User: What chemical problem does this site on ZapA, a cell division protein from Enterobacteriaceae, pose for a binder?

Advisor: It mixes helices, strands and loops, with greasy side chains lying close to charged ones. A binder has to cover the former without burying the latter unpaired. All structures and binding outcomes discussed here come from computation, not measurement.

User: Here is the target: MTAKIGPITVTLDMRWHVARSREVLEELQRRVSELSPRISEDDALRTLLLDMTFDYLKAKSQVEQTTE

The starting design, a 93-residue minibinder, is: SLEELRKILEELLKEIKKLDKEANASENPDVDLVKFEVSVLKDAAEDLIEKIEKLEKKGKSSPKIEDIIESSIDTIYYIFFLAKKLFKRIEAS

In silico complex, binder last:
Amino acid sequence: MTAKIGPITVTLDMRWHVARSREVLEELQRRVSELSPRISEDDALRTLLLDMTFDYLKAKSQVEQTTE
Amino acid sequence: SLEELRKILEELLKEIKKLDKEANASENPDVDLVKFEVSVLKDAAEDLIEKIEKLEKKGKSSPKIEDIIESSIDTIYYIFFLAKKLFKRIEAS
Repeated sequence: MTAKIGPITVTLDMRWHVARSREVLEELQRRVSELSPRISEDDALRTLLLDMTFDYLKAKSQVEQTTE
Repeated sequence: SLEELRKILEELLKEIKKLDKEANASENPDVDLVKFEVSVLKDAAEDLIEKIEKLEKKGKSSPKIEDIIESSIDTIYYIFFLAKKLFKRIEAS
């Protein structure tokens, strides 16, 4: 499956596609839309990596609370 | 099921470890972000596997718990994909 996140072309491997893959892709597209419309692919990749990682680590405590 | 989610995550962890090895073998300073991301992903996947295993031992699961785990796996996968894409672009330059 091929999709775009601003300047980034994404080709997904369906083996690891779980039910929420479209929702995560739409969130990435929303985050990129808040950046410069002329942002380079490399800058978009670096920004998304940092933003997604920070938000994931923040949400990690919620998984711990729920799984107890 | 928790078993299915754990197996998906274990396969993803294998791919994360492969990228970890490739990125750490690179002498290009431009891969430093990739090295950081892969380290975070490896820890996140290992921690989540442990939590799933504990839930399996207790025989406790719910649709809400599985939904949260599934969302976490999807997020780890997308971060991994972005990190791998950045690494491949750096190696091609």

Each change is made to the best binder so far, the incumbent. What does L82I/A83K do? In the binder's third helix, Leu82 rests against the target's Leu28, Leu45 and Leu49, while Ala83 grazes Leu49.

Advisor: Predicted affinity falls sharply, and no reliable binding pose emerges. A branch near the backbone may fit these leucines poorly, or lysine may bring charge too close to them. The pair doesn't separate these possibilities.

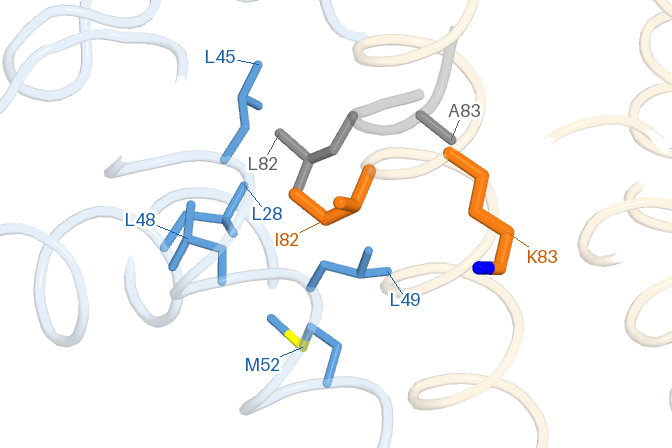
L82I/A83K beside target Leu28, Leu45 and Leu49, with old side chains gray, new ones orange and target residues blue. Each close-up shows one of several predicted models, with close polar atoms joined by dashes; the discussion ignores those that don't recur across predictions.

User: And L86Q? Leu86, one turn along, contacts the target's Leu45, Arg46 and Leu49.

Advisor: It is computed to be unfavorable, with an uncertain pose. A polar amide is probably a poor cover for two leucines.

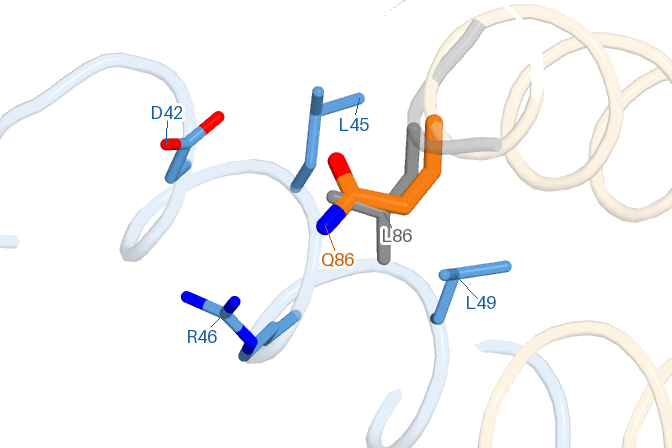
L86Q near target Leu45, Arg46 and Leu49.

User: What about K51R/I79R? Lys51, in the second helix, forms a salt bridge with target Glu64, and Ile79, in the third, touches target Met52.

Advisor: Predicted binding is stronger, making this the incumbent. Arg51 has no lasting partner, while Arg79 reaches both Met52 and Tyr56 of the target. Arginine's long chain and flat tip may suit that sulfur and aromatic surface, but neighboring contacts shift too, and neither change is tested alone.

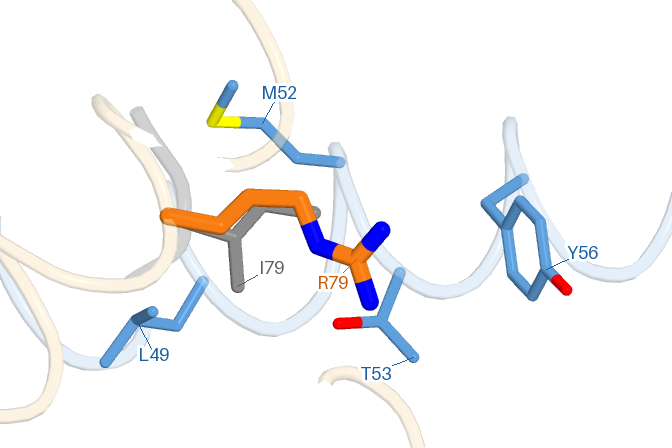
I79R near target Met52 and Tyr56.

User: How does A44Y/L82I fare? Ala44, in the second helix, faces target Tyr56, and Leu82 now sits among target Ile8, Leu45, Leu48 and Leu49.

Advisor: The pair is predicted to be strongly deleterious, and the binder cannot be placed with confidence. Tyrosine may be too bulky, though L82I, now in two losing pairs, is also suspect.

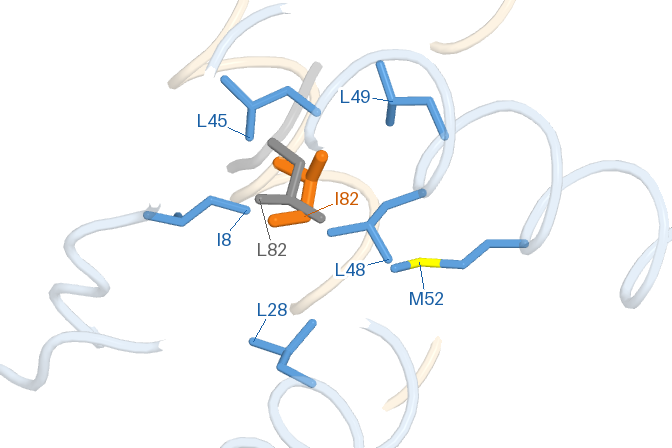
L82I among target Ile8, Leu45, Leu48 and Leu49.

User: Take F81N. Phe81, in the third helix, lies against Val10 on a target strand.

Advisor: Predicted affinity falls. Asn81 touches target Val10 and Leu12, but these nonpolar side chains presumably offer its amide little in return for shedding water.

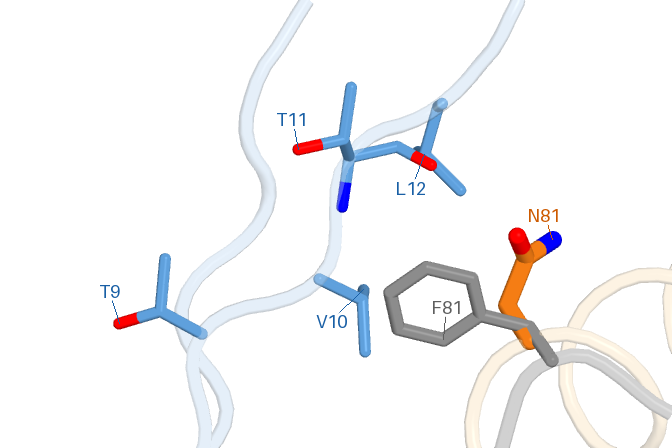
F81N beside target Val10 and Leu12.

User: What of E37K/L82S? Glu37, in the second helix, touches target Leu49 and hydrogen-bonds to Thr53, while Leu82 occupies its nonpolar cluster.

Advisor: Predicted binding is much weaker, with no dependable pose. Serine probably leaves the cluster underfilled, and lysine cannot accept Thr53's hydrogen bond. Either could be responsible.

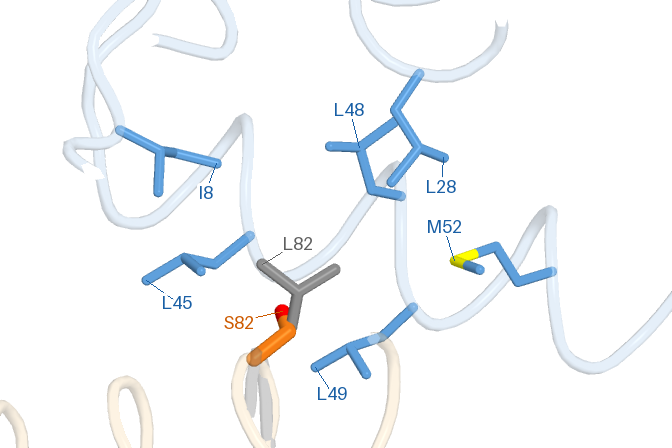
L82S, laid onto the earlier design's pose, among target Ile8, Leu45, Leu48 and Leu49.

User: And V40S/Y77T? Val40, in the second helix, meets target Thr53 and Tyr56. Tyr77, in the third, leans on His17 in a target loop.

Advisor: This is computed to be highly unfavorable, and the pose is unresolved. Both side chains shrink, plausibly stripping contact from two patches at once.

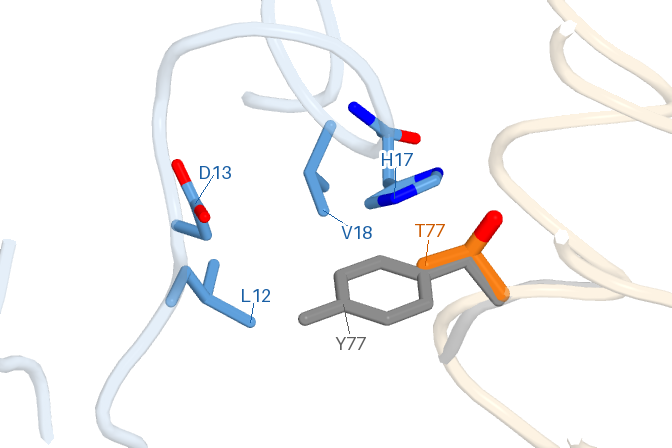
Y77T, laid onto the earlier design's pose, near target Leu12 and His17.

User: What happens with E37L/Y77K, replacing the partners of target Thr53 and His17?

Advisor: Predicted affinity drops steeply, again without a trustworthy pose. Leucine cannot make the side-chain hydrogen bond, and lysine lacks a ring to lay against the loop. Their separate costs are unknown.

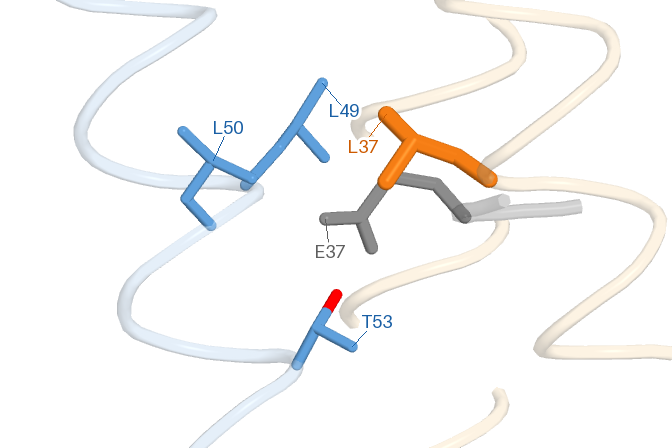
E37L near target Leu49 and Thr53.

User: How about F81L, at the position facing target Val10?

Advisor: It is predicted to be beneficial and joins the incumbent. Leu81 keeps the Val10 contact, while binder Asp74 shifts from target Val18 toward Ala19 and Val24. Given the asparagine result, this spot seems to want a nonpolar side chain, with leucine perhaps fitting more easily than a rigid ring.

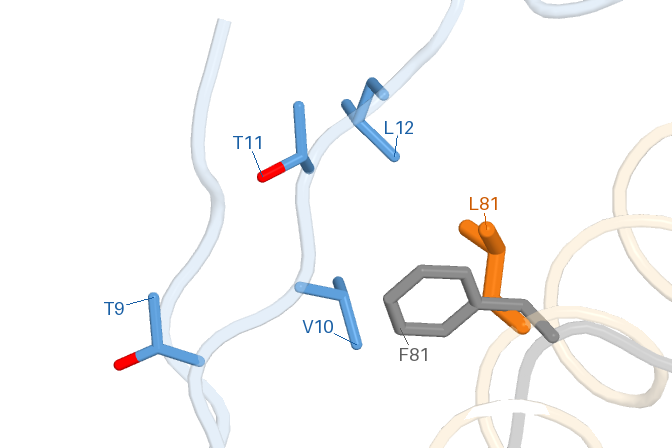
F81L beside target Val10.

User: And A44L, where alanine touches target Tyr56?

Advisor: Predicted binding is far weaker. Leu44 still meets Tyr56, but binder Val40 loses target Thr53 and other second-helix contacts rearrange. Extra bulk probably displaces the helix, which would also fit the tyrosine result.

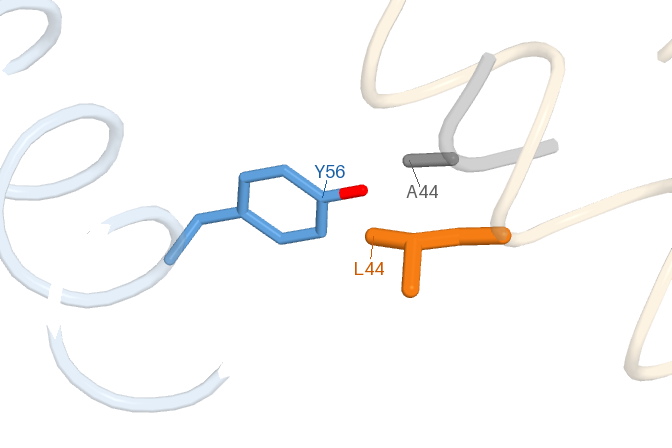
A44L against target Tyr56.

User: What does R79P do? Arg79 currently rests on target Met52.

Advisor: It is computed to be unfavorable. Pro79 still touches Met52, so the contacts don't explain it. Proline lacks a backbone NH and likely distorts the helix.

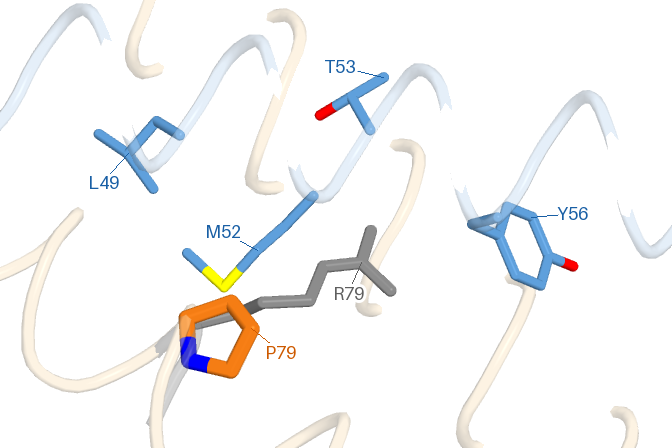
R79P near target Met52.

User: Consider E11D/R89L. Glu11, in the first helix, brushes target Trp16. Arg89, late in the third, forms salt bridges with target Glu41 and Asp42.

Advisor: The pair is predicted to be neutral, so the incumbent stays. Asp11 contacts Trp16, and Leu89 touches Glu41 without any salt bridge. Those bridges may be worth little, perhaps because water competes for them.

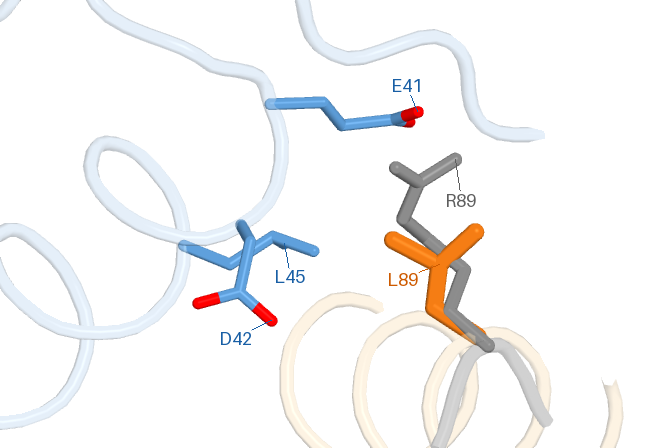
R89L near target Glu41 and Asp42.

User: And E11Q/I73Y? Glu11 skims target Trp16, and Ile73, in the third helix, touches target Val18.

Advisor: Predicted affinity is essentially unchanged. Gln11 contacts Trp16, while Tyr73 keeps Val18 and hydrogen-bonds to Trp16's backbone. That bond may merely replace one with water.

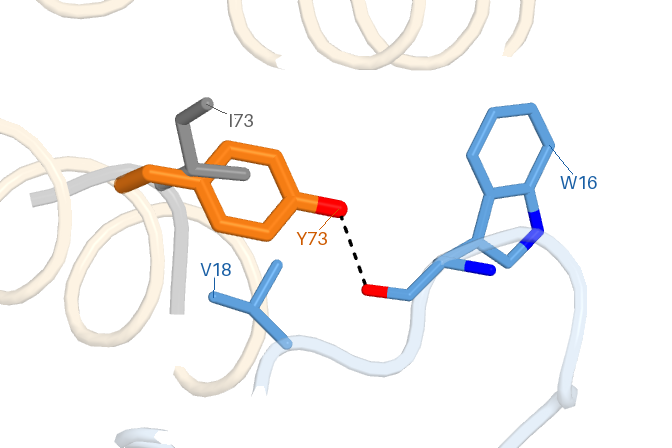
I73Y beside target Trp16 and Val18.

User: What about D67H/R89M? Asp67, early in the third helix, has no consistent partner at present, and Arg89 bridges target Glu41 and Asp42.

Advisor: This too is computed to be neutral and is not kept. His67 hydrogen-bonds to target Glu23, and Met89 lies against Glu41, Asp42 and Leu45. The new contacts may only balance what is lost.

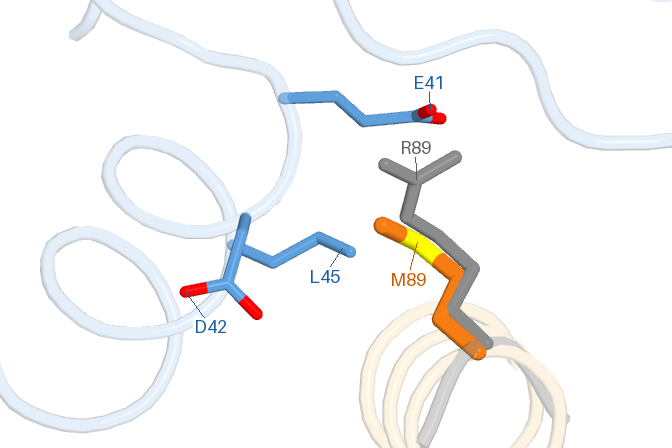
R89M near target Glu41, Asp42 and Leu45.

User: How does S71N/R89L compare? Ser71, in the third helix, makes glancing contact with target Val24, and Arg89 has its two salt bridges.

Advisor: Predicted affinity rises, and both changes enter the incumbent. Asn71 hydrogen-bonds to target Glu23, while Leu89 touches Glu41. Since R89L was earlier part of a neutral pair, asparagine is the likelier contributor.

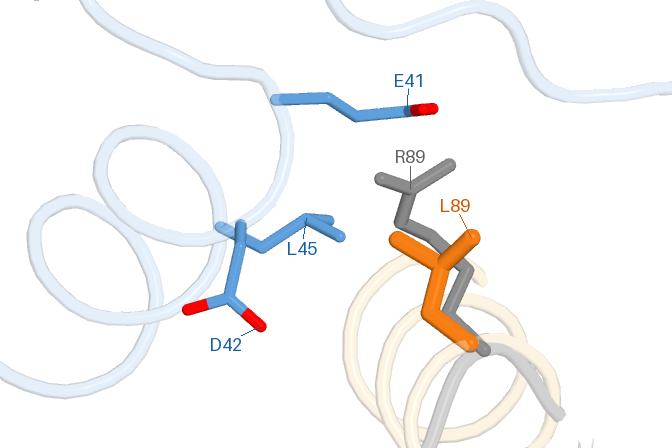
R89L beside target Glu41 and Asp42.

User: And N71Q, at the residue bonded to target Glu23?

Advisor: It is predicted to be deleterious. Gln71 loses the bond and only grazes target Val24, and binder Glu70 and Asp74 lose contacts with target Val18. The extra methylene seems to misplace the amide.

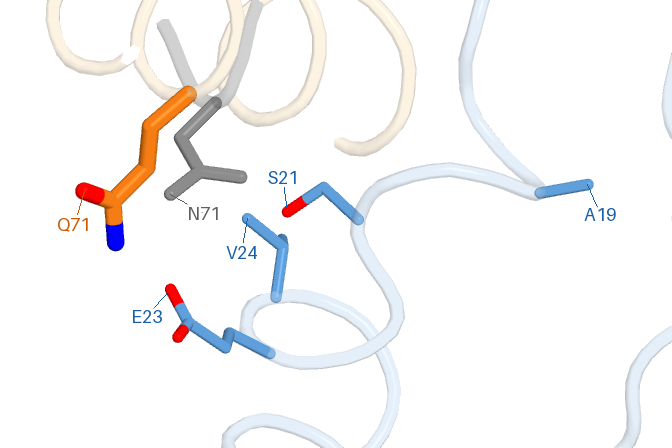
N71Q near target Glu23 and Val24.

User: What does N71S do to that same Glu23 partner?

Advisor: Predicted binding is weaker. Ser71 touches target Arg20 but misses Glu23, probably being too short. Because Leu89 remains, this isolates a benefit from asparagine.

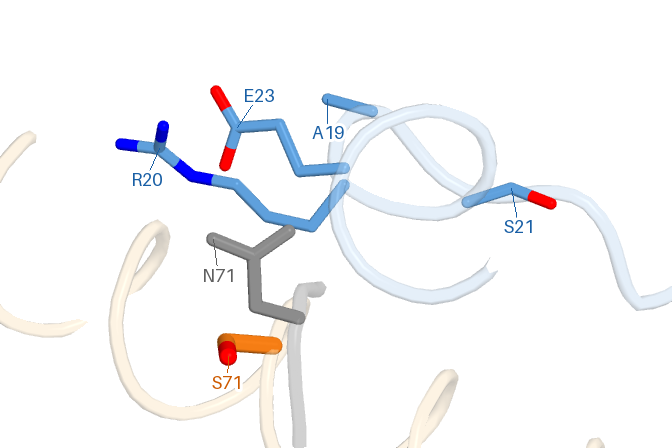
N71S near target Arg20 and Glu23.

User: Which design is best overall?

Advisor: The one carrying K51R/S71N/I79R/F81L/R89L, with a confidently modelled interface and much stronger predicted binding than the start.

Its sequence is: SLEELRKILEELLKEIKKLDKEANASENPDVDLVKFEVSVLKDAAEDLIERIEKLEKKGKSSPKIEDIIENSIDTIYYRFLLAKKLFKLIEAS

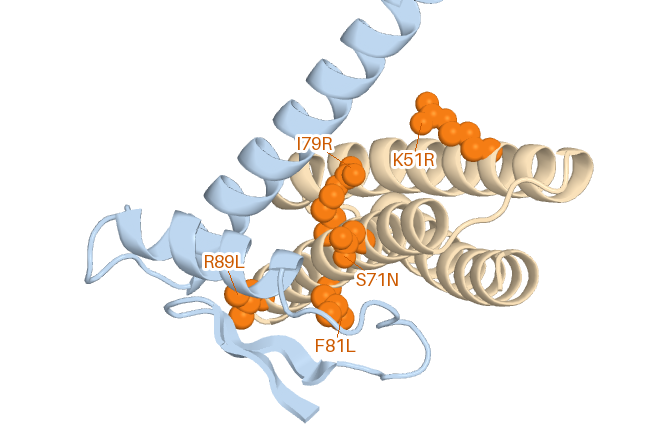
The final complex, with the target pale blue, the binder pale orange and side chains that differ from the start as orange spheres.

User: So what does this target want from a binder?

Advisor: The predictions favor a nonpolar face on the third helix: Leu82 and Leu86 against target Leu45 and Leu49, and Leu81 against target Val10. They also favor a small residue at binder position 44 opposite target Tyr56, and asparagine at 71 to reach target Glu23.

Binder Glu37, Val40, Tyr77 and Leu82 look worth keeping, though they are only changed in pairs. The same caveat applies to Arg79, over target Met52 and Tyr56. Binder positions 11, 67, 73 and 89 appear more tolerant.

The predictions disfavor polar amides at 81 and 86, bulk at 44, proline at 79, and either glutamine or serine at 71.